Mutating a minibinder against MobI(A/C)

The surface covered by the binder was formed mainly by two helical stretches, one near each end of the target chain. The target was the conjugative transfer protein MobI(A/C) from an unclassified Salinisphaera, or possibly one domain of it. Every structure and effect reported here came from computational prediction, not from measurement.

Target sequence: MTNTPNNTLDNDALHEVIQTIDKSLDDCFEQAKQLAQEFTDFRLLSLNDRPTMDMLWLMLYVNRRPDGTIYIYWRRARNSYVRDGAKRVISDHLPKPRSGPYRPSTLKSHSPPWSHETVLDTEVKAQHIRESAAALNTARRALLAVTPDLSHEDSED

Starting binder sequence: MSKDFSPLEDLLEAIFKVAKGEKSAEEALEELRAAVEEMKKRTGNEKLWGDFPADIEAAIKRLAEAR

Predicted starting complex, target first:
């Protein structure tokens, strides 16, 4: 019996495919961080001209887990306090469906009307990034499932 | 759903067929370009999906040569 049923494949070429996917996931993460920064810039510039009750308290966060999964999610500031001379914000996650984007009604109910176009446009962009990352992660997992030798740094085979 | 991203799964199958000698590099490169265009349409992410093909094209050609 040969080494493995799948060993007709060039492991170096498949490694390059995986590396390309990982590079593209890094790009998705950078795109998400840029989007969150753009939203933060919009929010901060808008706060100086409005009463507190009309201010935009939504925040867009981006995190990446050790397994490479990218999370892009909304929080709403509820309160703030000062600790050690620094302002801290207390916030809660907004509810999100199990799949797909945040519902427009959820985002609108937590934001002032003047911000709704920007908030919804930002969520559309976030969803496009989530979908790119999801496709890449699905491809990565499918590739790893059929090339177990790629998990070995020694590459005895 | 995750299954709506079938263009990348089809591309992976084409890559494996090149490695087995069941598909030419040229056929797989055409499928790569089609999959990338579909992902651009579905996601609107033209920069990411415009940059994606170059390293995959190299891998496909290398698989065909290894046969």
């Amino acid at each position: 019996m040969t080494n493995t049923p799948n060993n007709t494949l060039d492991n170096d070429a498949l490694h390059e495919v995986i590396q390309t996917i990982d590079k593209s996931l890094d790009d998705c993460f950078e795109q998400a961080k840029q989007l969150a920064q753009e939203f933060t810039d919009f929010r901060l510039l808008s706060l100086n001209d409005r009463p507190t009750m009309d201010m935009l308290w939504l925040m867009l966060y981006v995190n990446r887990r050790p397994d490479g999964t990218i999370y892009i999610y909304w929080r709403r500031a509820r309160n703030s306090y000062v600790r050690d001379g620094a302002k801290r914000v207390i916030s809660d996650h907004l509810p999100k469906p199990r799949s797909g984007p945040y519902r427009p009604s959820t985002l609108k109910s937590h934001s002032p009307p003047w911000s709704h176009e920007t908030v919804l446009d930002t969520e559309v962009k976030a969803q496009h990034i989530r979908e790119s990352a999801a496709a890449l992660n699905t491809a990565r997992r499918a590739l790893l499932a059929v090339t177990p030798d790629l998990s070995h740094e020694d590459s005895e085979d | 759903m995750s299954k709506d991203f079938s263009p990348l799964e089809d591309l992976l199958e084409a890559i494996f067929k090149v490695a087995k000698g069941e598909k030419s590099a040229e056929e797989a490169l055409e499928e790569l370009r089609a999959a990338v265009e579909e992902m651009k349409k579905r996601t609107g992410n033209e920069k990411l999906w415009g940059d994606f093909p170059a390293d995959i094209e190299a891998a496909i050609k290398r698989l065909a040569e290894a046969r």

The binder had 67 residues and three helices, and at the outset it could not be placed reliably on the target. Each round mutated the parent sequence, meaning the best design so far, and was judged against it.

1. In silico, Arg42Tyr was expected to lower affinity for the target. It replaced a flexible positive side chain in binder helix 2 with an aromatic ring. Neither version had a dependable pose, so contacts could not explain the loss, and Arg42 stayed.

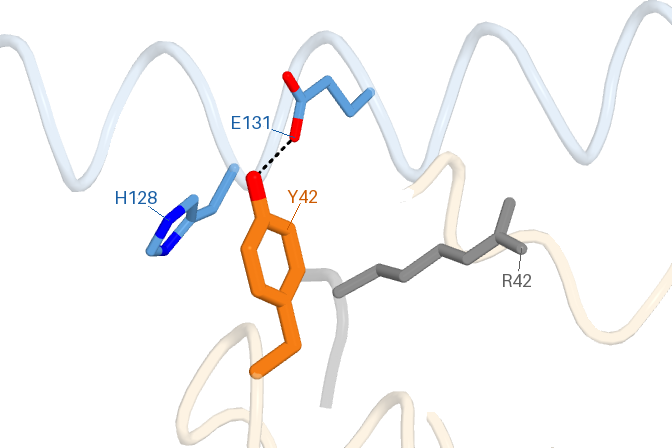
Arg42Tyr near target His128 and Glu131, with the old side chain in gray, the new one in orange and target residues in blue. Each close-up shows one of several predicted models, with close polar atoms joined by dashes; the text counts only contacts that most of the models share.

2. For the Leu48Gln variant, the predicted strength of binding shrank. A hydrophobic side chain in helix 3 became a polar amide, and the binder still found no settled position. Losing nonpolar surface may have been the cost. Leu48 was retained.

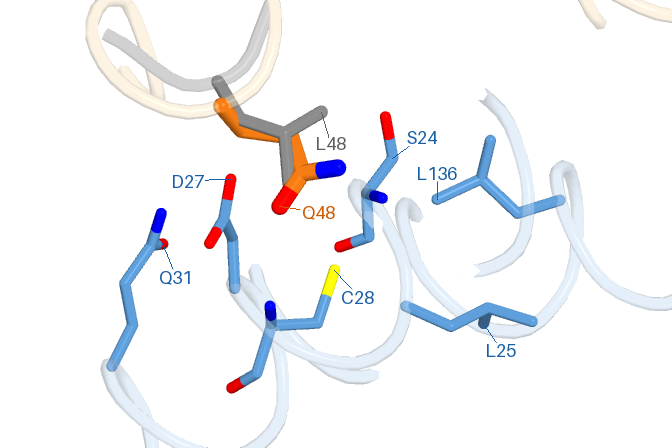
Leu48Gln with nearby target residues, including Asp27, Cys28 and Gln31.

3. Binding-wise, the Met1Gln + Leu63Ile variant was predicted to be greatly improved. The binder now took a defined pose, with Ile63 in helix 3 against target Ala13, while Gln1, in a loop, made no lasting contact. Isoleucine plausibly fitted well over the small alanine, although the two mutations were not tested apart. Both entered the parent sequence.

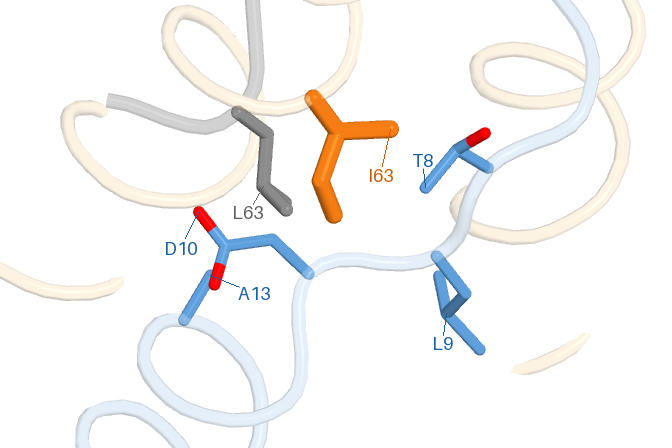
Leu63Ile beside target Thr8, Leu9, Asp10 and Ala13.

4. The modelled affinity conferred by Ser6Tyr + Lys20Arg trailed that of the parent sequence by a wide margin. In helix 1, Ser6 had grazed target Ala135, and Lys20 had lacked a regular partner. The variant could no longer be placed reliably and was dropped. A tyrosine may have been too bulky at position 6, but its effect was not isolated.

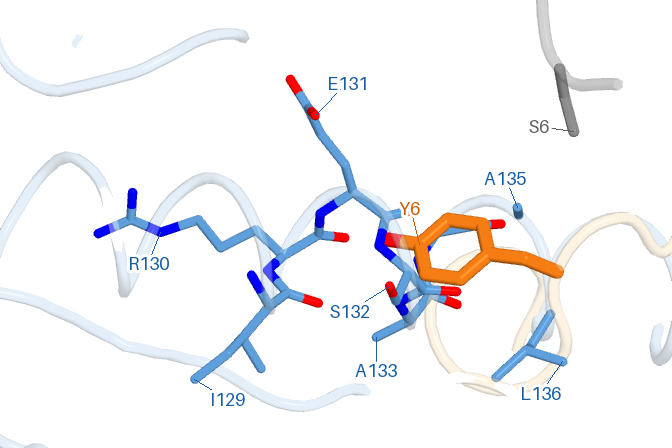
Ser6Tyr laid onto the earlier design's pose, alongside target residues Ile129 through Leu136.

5. In silico, Ile15Val + Thr43Ser was expected to lower affinity sharply. Ile15 in helix 1 had brushed target Leu9 and Leu143, while Thr43 in helix 2 had rested on target His128 and made a backbone hydrogen bond to it. Each mutation removed just a methyl group, yet the pose became uncertain, suggesting that packing mattered at one or both sites. Neither was kept.

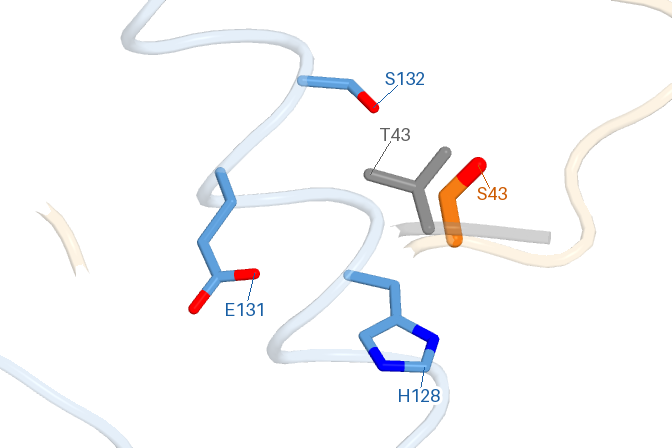
Thr43Ser near target His128, Glu131 and Ser132.

6. For Lys20Leu + Asn45Lys, the computed strength of binding fell steeply. Binder Lys20 had made no lasting contact, but the loop residue Asn45 had hydrogen-bonded to target Gln31. A long, charged lysine might not reproduce that pairing of amides, though Lys20Leu could also have contributed. The variant had no settled pose and was discarded.

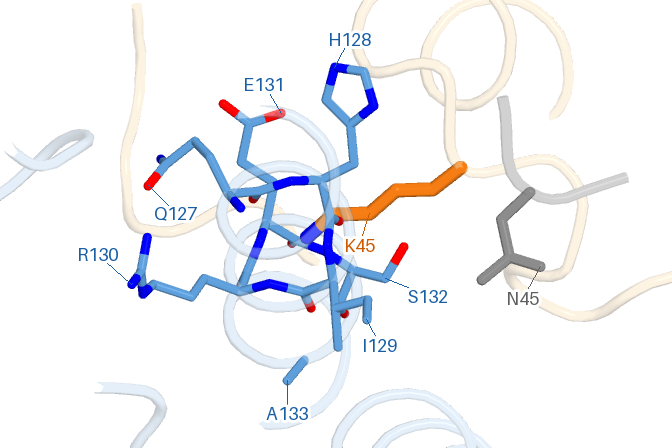
Asn45Lys laid onto the earlier design's pose, with target residues Gln127 through Ala133.

7. Binding-wise, the Leu12Ile variant was improved in the prediction. Leu12 in helix 1 had lain against target Ala142, Leu143 and Val146, whereas Ile12 covered Ala139, Ala142 and Leu143. Branching closer to the backbone seemed to suit this alanine-rich patch. Elsewhere, binder Phe16 gained contact with target Leu143, and binder Phe52 lost target Ile21. Ile12 was carried forward.

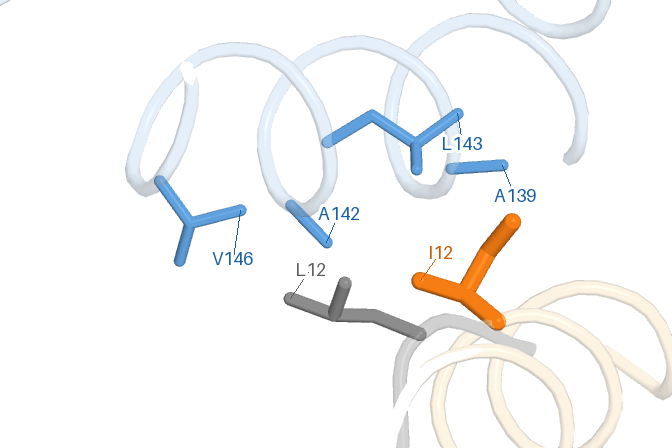
Leu12Ile with target Ala139, Ala142, Leu143 and Val146.

8. The predicted affinity conferred by Phe5Tyr + Glu9Tyr + Phe16Val + Lys23Met exceeded that of the parent sequence. In helix 1, Tyr9 kept the glutamate's contact with target Thr138 and added Ala142, while binder Ile15 gained target Val17. Val16 only skimmed target Val146, where Phe16 had engaged Leu9, Leu143 and Val146. Binder loop positions 5 and 23 had no regular partners before or after. The broad Tyr9 ring may have helped, but no mutation could be credited alone, and all four were kept.

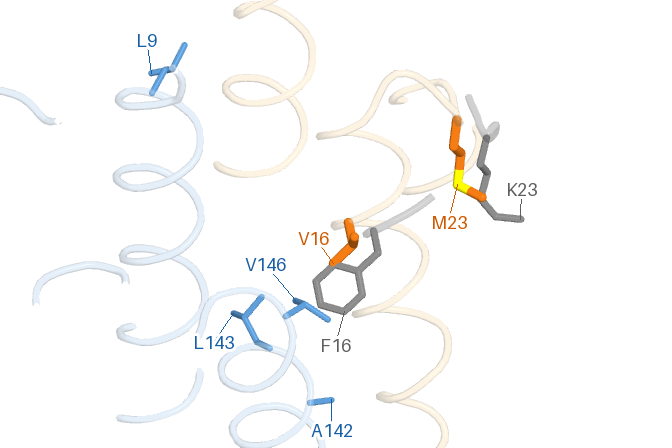
Phe16Val and Lys23Met, shown with target Leu9, Ala142, Leu143 and Val146.

9. In silico, Leu48Ser + Trp49Met + Asp55Tyr + Ala59Lys was expected to reduce affinity greatly. All four sat in helix 3. Leu48 had contacted target Cys28, and Trp49 had covered target Ser132 and Leu136, hydrogen-bonding to the serine. Asp55 had met target Thr20 and formed a salt bridge with target Lys23, while Ala59 had grazed target Ala13, Glu16 and Val17. With so much altered, the loss of a defined pose had no clear single cause. The set was rejected.

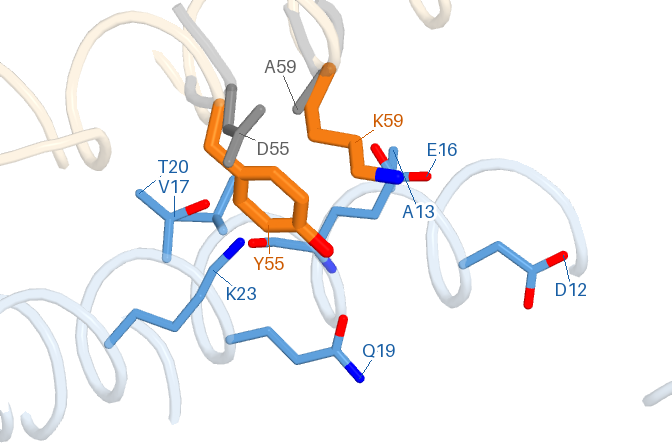
Asp55Tyr and Ala59Lys laid onto the earlier design's pose, near target Ala13, Glu16, Val17, Thr20 and Lys23.

10. For Lys3Leu + Leu8Phe + Tyr9Arg + Thr43Arg, the modelled strength of binding shrank drastically. Binder Lys3 had lacked a stable partner, but Leu8 had sat against target Ala135, Leu136 and Ala139, and Tyr9 against Thr138 and Ala142. Binder Thr43 had supplied the backbone hydrogen bond to target His128. Extra bulk or charge on this largely nonpolar face could explain why the pose became unreliable. The parent sequence stood.

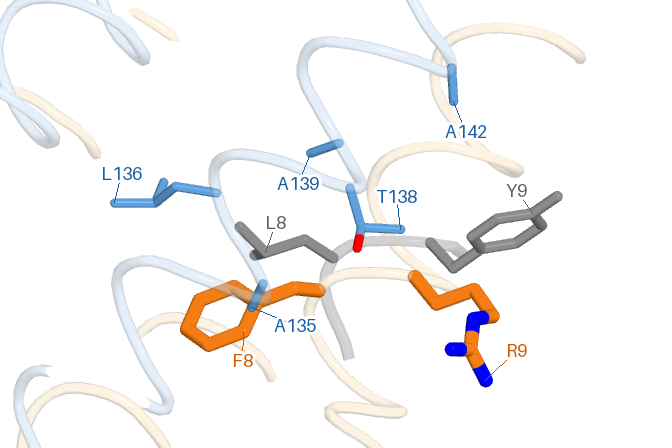
Leu8Phe and Tyr9Arg with target Ala135, Leu136, Thr138, Ala139 and Ala142.

11. Binding-wise, the Trp49Phe variant was predicted to be severely impaired. Phenylalanine is smaller than tryptophan and has no ring NH to donate a hydrogen bond. This mutation alone left the binder without a dependable pose, suggesting that the bond to target Ser132, the broad coverage of Ser132 and Leu136, or both helped anchor helix 3. Trp49 stayed.

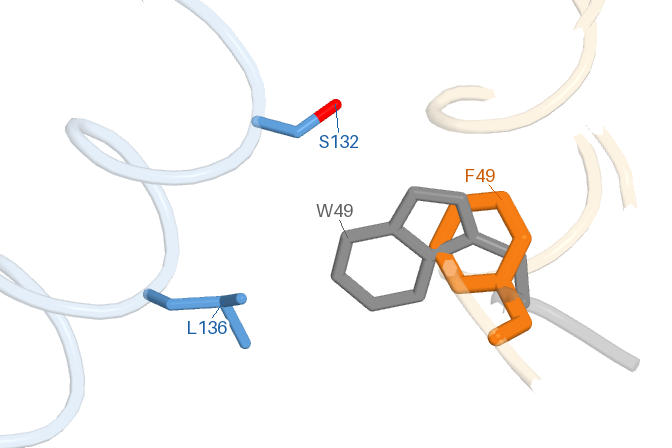
Trp49Phe beside target Ser132 and Leu136.

12. The computed affinity conferred by Phe52Leu fell far below that of the parent sequence. Phe52 in helix 3 had pressed against target Thr20 and Leu136, bridging the two helical stretches. Leucine made only glancing contact with those residues and Ser24, probably because it filled less of the space. Binder Asp51 no longer lay close to the like-charged target Asp27, but any relief was insufficient. Phe52 was retained.

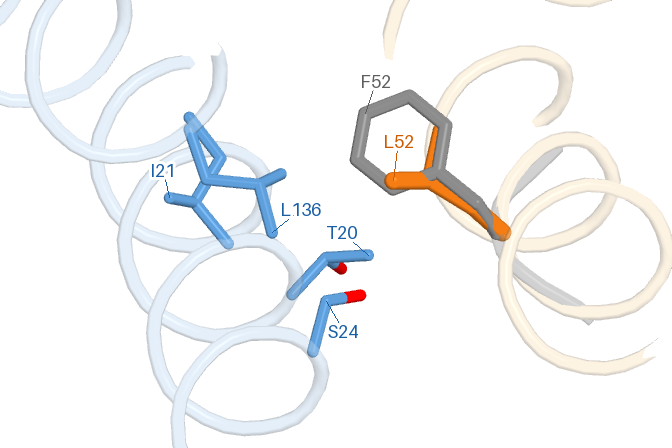
Phe52Leu among target Thr20, Ile21, Ser24 and Leu136.

13. In silico, Val16Leu was not expected to alter affinity appreciably. The longer side chain turned a light touch on target Val146 into fuller packing, and the close approach of binder Asp51 to target Asp27 again disappeared. Neither brought a net benefit, hinting that binder position 16 was peripheral. Val16 remained.

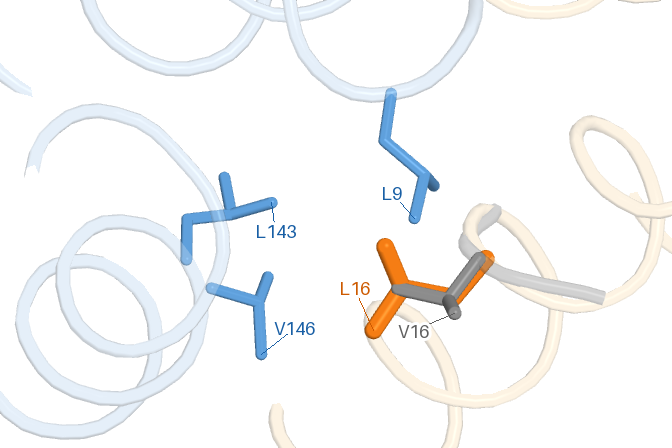
Val16Leu near target Leu9, Leu143 and Val146.

14. For the Lys3Glu variant, the predicted strength of binding persisted at about the same level. Neither loop residue contacted the target consistently, which probably explained why reversing the charge was tolerated. Binder Asp51 and target Asp27 were separated here too. The parent sequence kept Lys3.

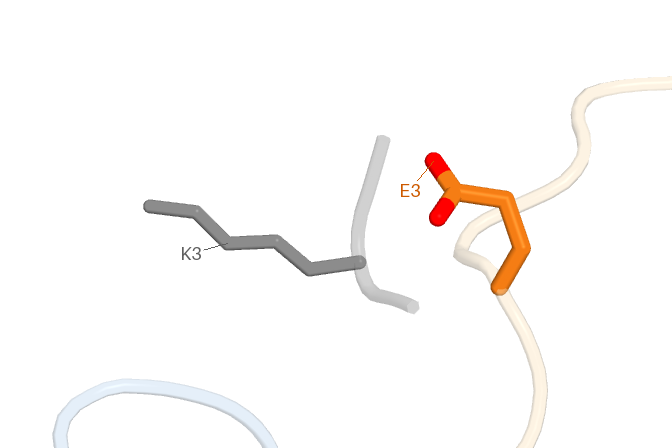
Lys3Glu, with the old binder laid onto the new pose and no target residue near enough to draw.

15. Binding-wise, the Leu8Met + Asp55Gly variant was modelled as improved. Met8 in helix 1 kept target Ala135 and Ala139 but gave up Leu136, while binder Trp49 gained target Ala135. Gly55 in helix 3 only brushed target Glu16 and Thr20, and the salt bridge to target Lys23 was gone. A flexible methionine or the room left by glycine may have let the helices settle differently. Both were carried forward.

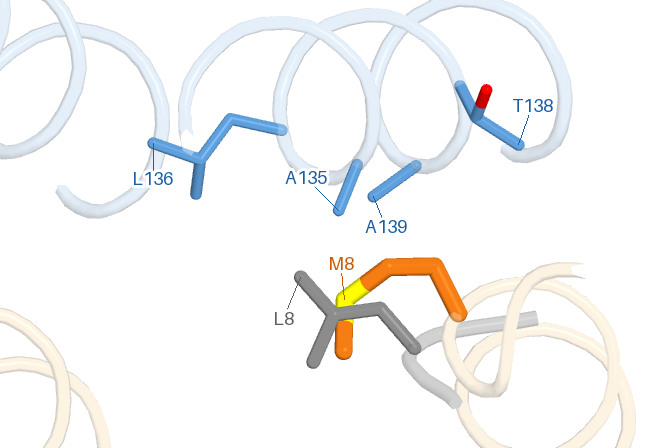
Leu8Met with target Ala135, Leu136, Thr138 and Ala139.

16. The expected affinity conferred by Ile56Ala + Ala59Gln lagged far behind that of the parent sequence. In helix 3, Ile56 had covered target Val17 and Thr20, whereas alanine scarcely reached Thr20. Gln59 lay against target Glu16 and Val17, replacing Ala59's contact with Ala13. Lost hydrophobic packing was a plausible cause, although the larger, polar glutamine could have shared the blame. Neither was adopted.

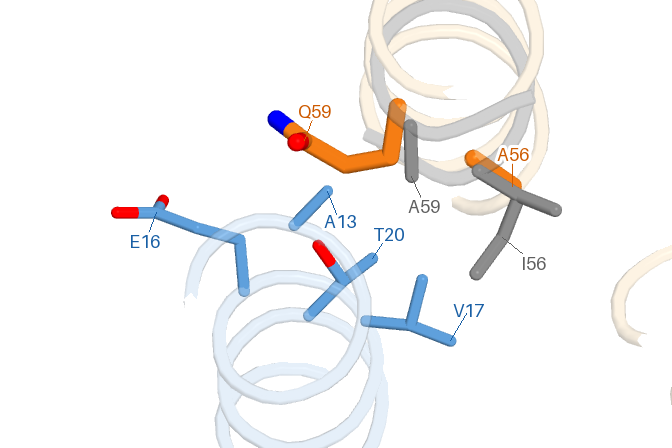
Ile56Ala and Ala59Gln beside target Ala13, Glu16, Val17 and Thr20.

17. In silico, Pro53Glu was expected to raise affinity for the target. Neither residue made a lasting target contact, so the effect was probably indirect: proline disrupts helical hydrogen bonding, and replacing it may have relaxed helix 3. Binder Tyr5 now lay across target Ala134, Ala135 and Thr138. Meanwhile, binder Val16, Phe52 and Ala59 lost contact with target Val146, Thr20 and Ala13, respectively. Glu53 joined the parent sequence.

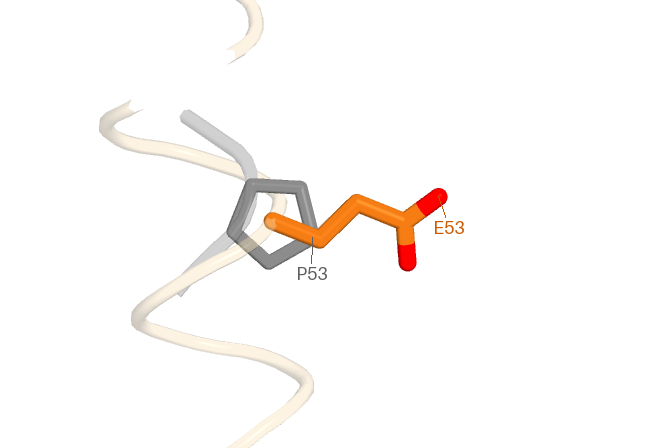
Pro53Glu, with no target residue close enough to be shown.

18. For Tyr5Leu + Ala19Glu + Ile56Leu + Ile63Met, the computed strength of binding held roughly steady. Leu5 kept target Ala135 and Thr138 but lost Ala134. Glu19 in helix 1 met target Leu14, where alanine had grazed Leu9. Leu56 preserved the contacts with target Val17 and Thr20, and Met63 added target Leu14 to Ala13. Gains and losses may have cancelled, and the parent sequence was left as it was.

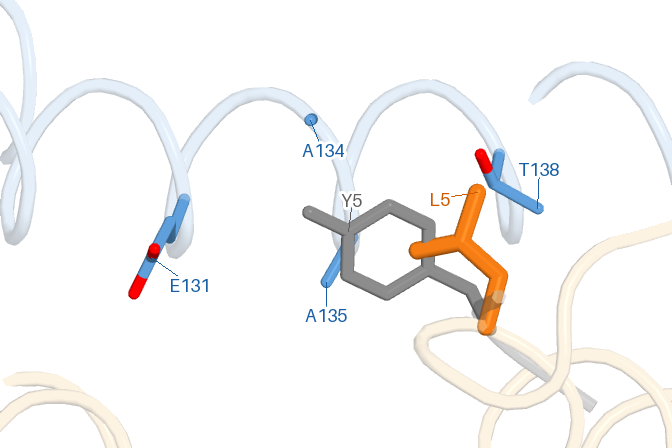
Tyr5Leu near target Glu131, Ala134, Ala135 and Thr138.

The best design overall came from round 17. It had a well-defined modelled interface and was predicted to bind far better than the start. It carried Met1Gln + Phe5Tyr + Leu8Met + Glu9Tyr + Leu12Ile + Phe16Val + Lys23Met + Pro53Glu + Asp55Gly + Leu63Ile.

Final binder sequence: QSKDYSPMYDLIEAIVKVAKGEMSAEEALEELRAAVEEMKKRTGNEKLWGDFEAGIEAAIKRIAEAR

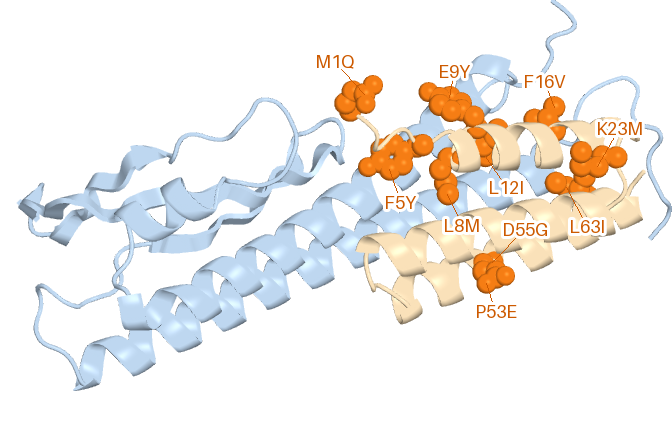
The whole final complex, with the target in pale blue, the binder in pale orange and side chains that differ from the start as orange spheres.

Against this target, the predictions favored a largely hydrophobic binder face spanning both helical stretches. The clearest preferences were for large aromatics in helix 3: Trp49, which hydrogen-bonded to target Ser132 and covered Ala135 and Leu136, and Phe52 on target Leu136. Aliphatic side chains completed that helix's packing, with Leu48 on target Asp27 and Cys28, Ile56 on Val17 and Thr20, and Ile63 on Ala13. Binder Tyr5, Met8, Tyr9 and Ile12 followed the alanine-rich target stretch from Ala134 to Leu143, though only Ile12 among them was tested alone.

Polar contacts bordered this core. Binder Thr43 hydrogen-bonded to target His128 and binder Asn45 to target Gln31, and every combination that changed either fared much worse. Binder Lys3 and Arg62 formed salt bridges with target Glu131 and Glu16 in the final model, but the evidence for charge pairing was weak, since the Asp55 bridge had proved dispensable and Arg62 was never varied.

The predictions favored glutamate over proline at binder position 53 and argued against shrinking Trp49 or Phe52 or making Leu48 polar. Less certainly, because those mutations came in groups, they also argued against trimming Ile56 to alanine or placing long polar side chains at position 59.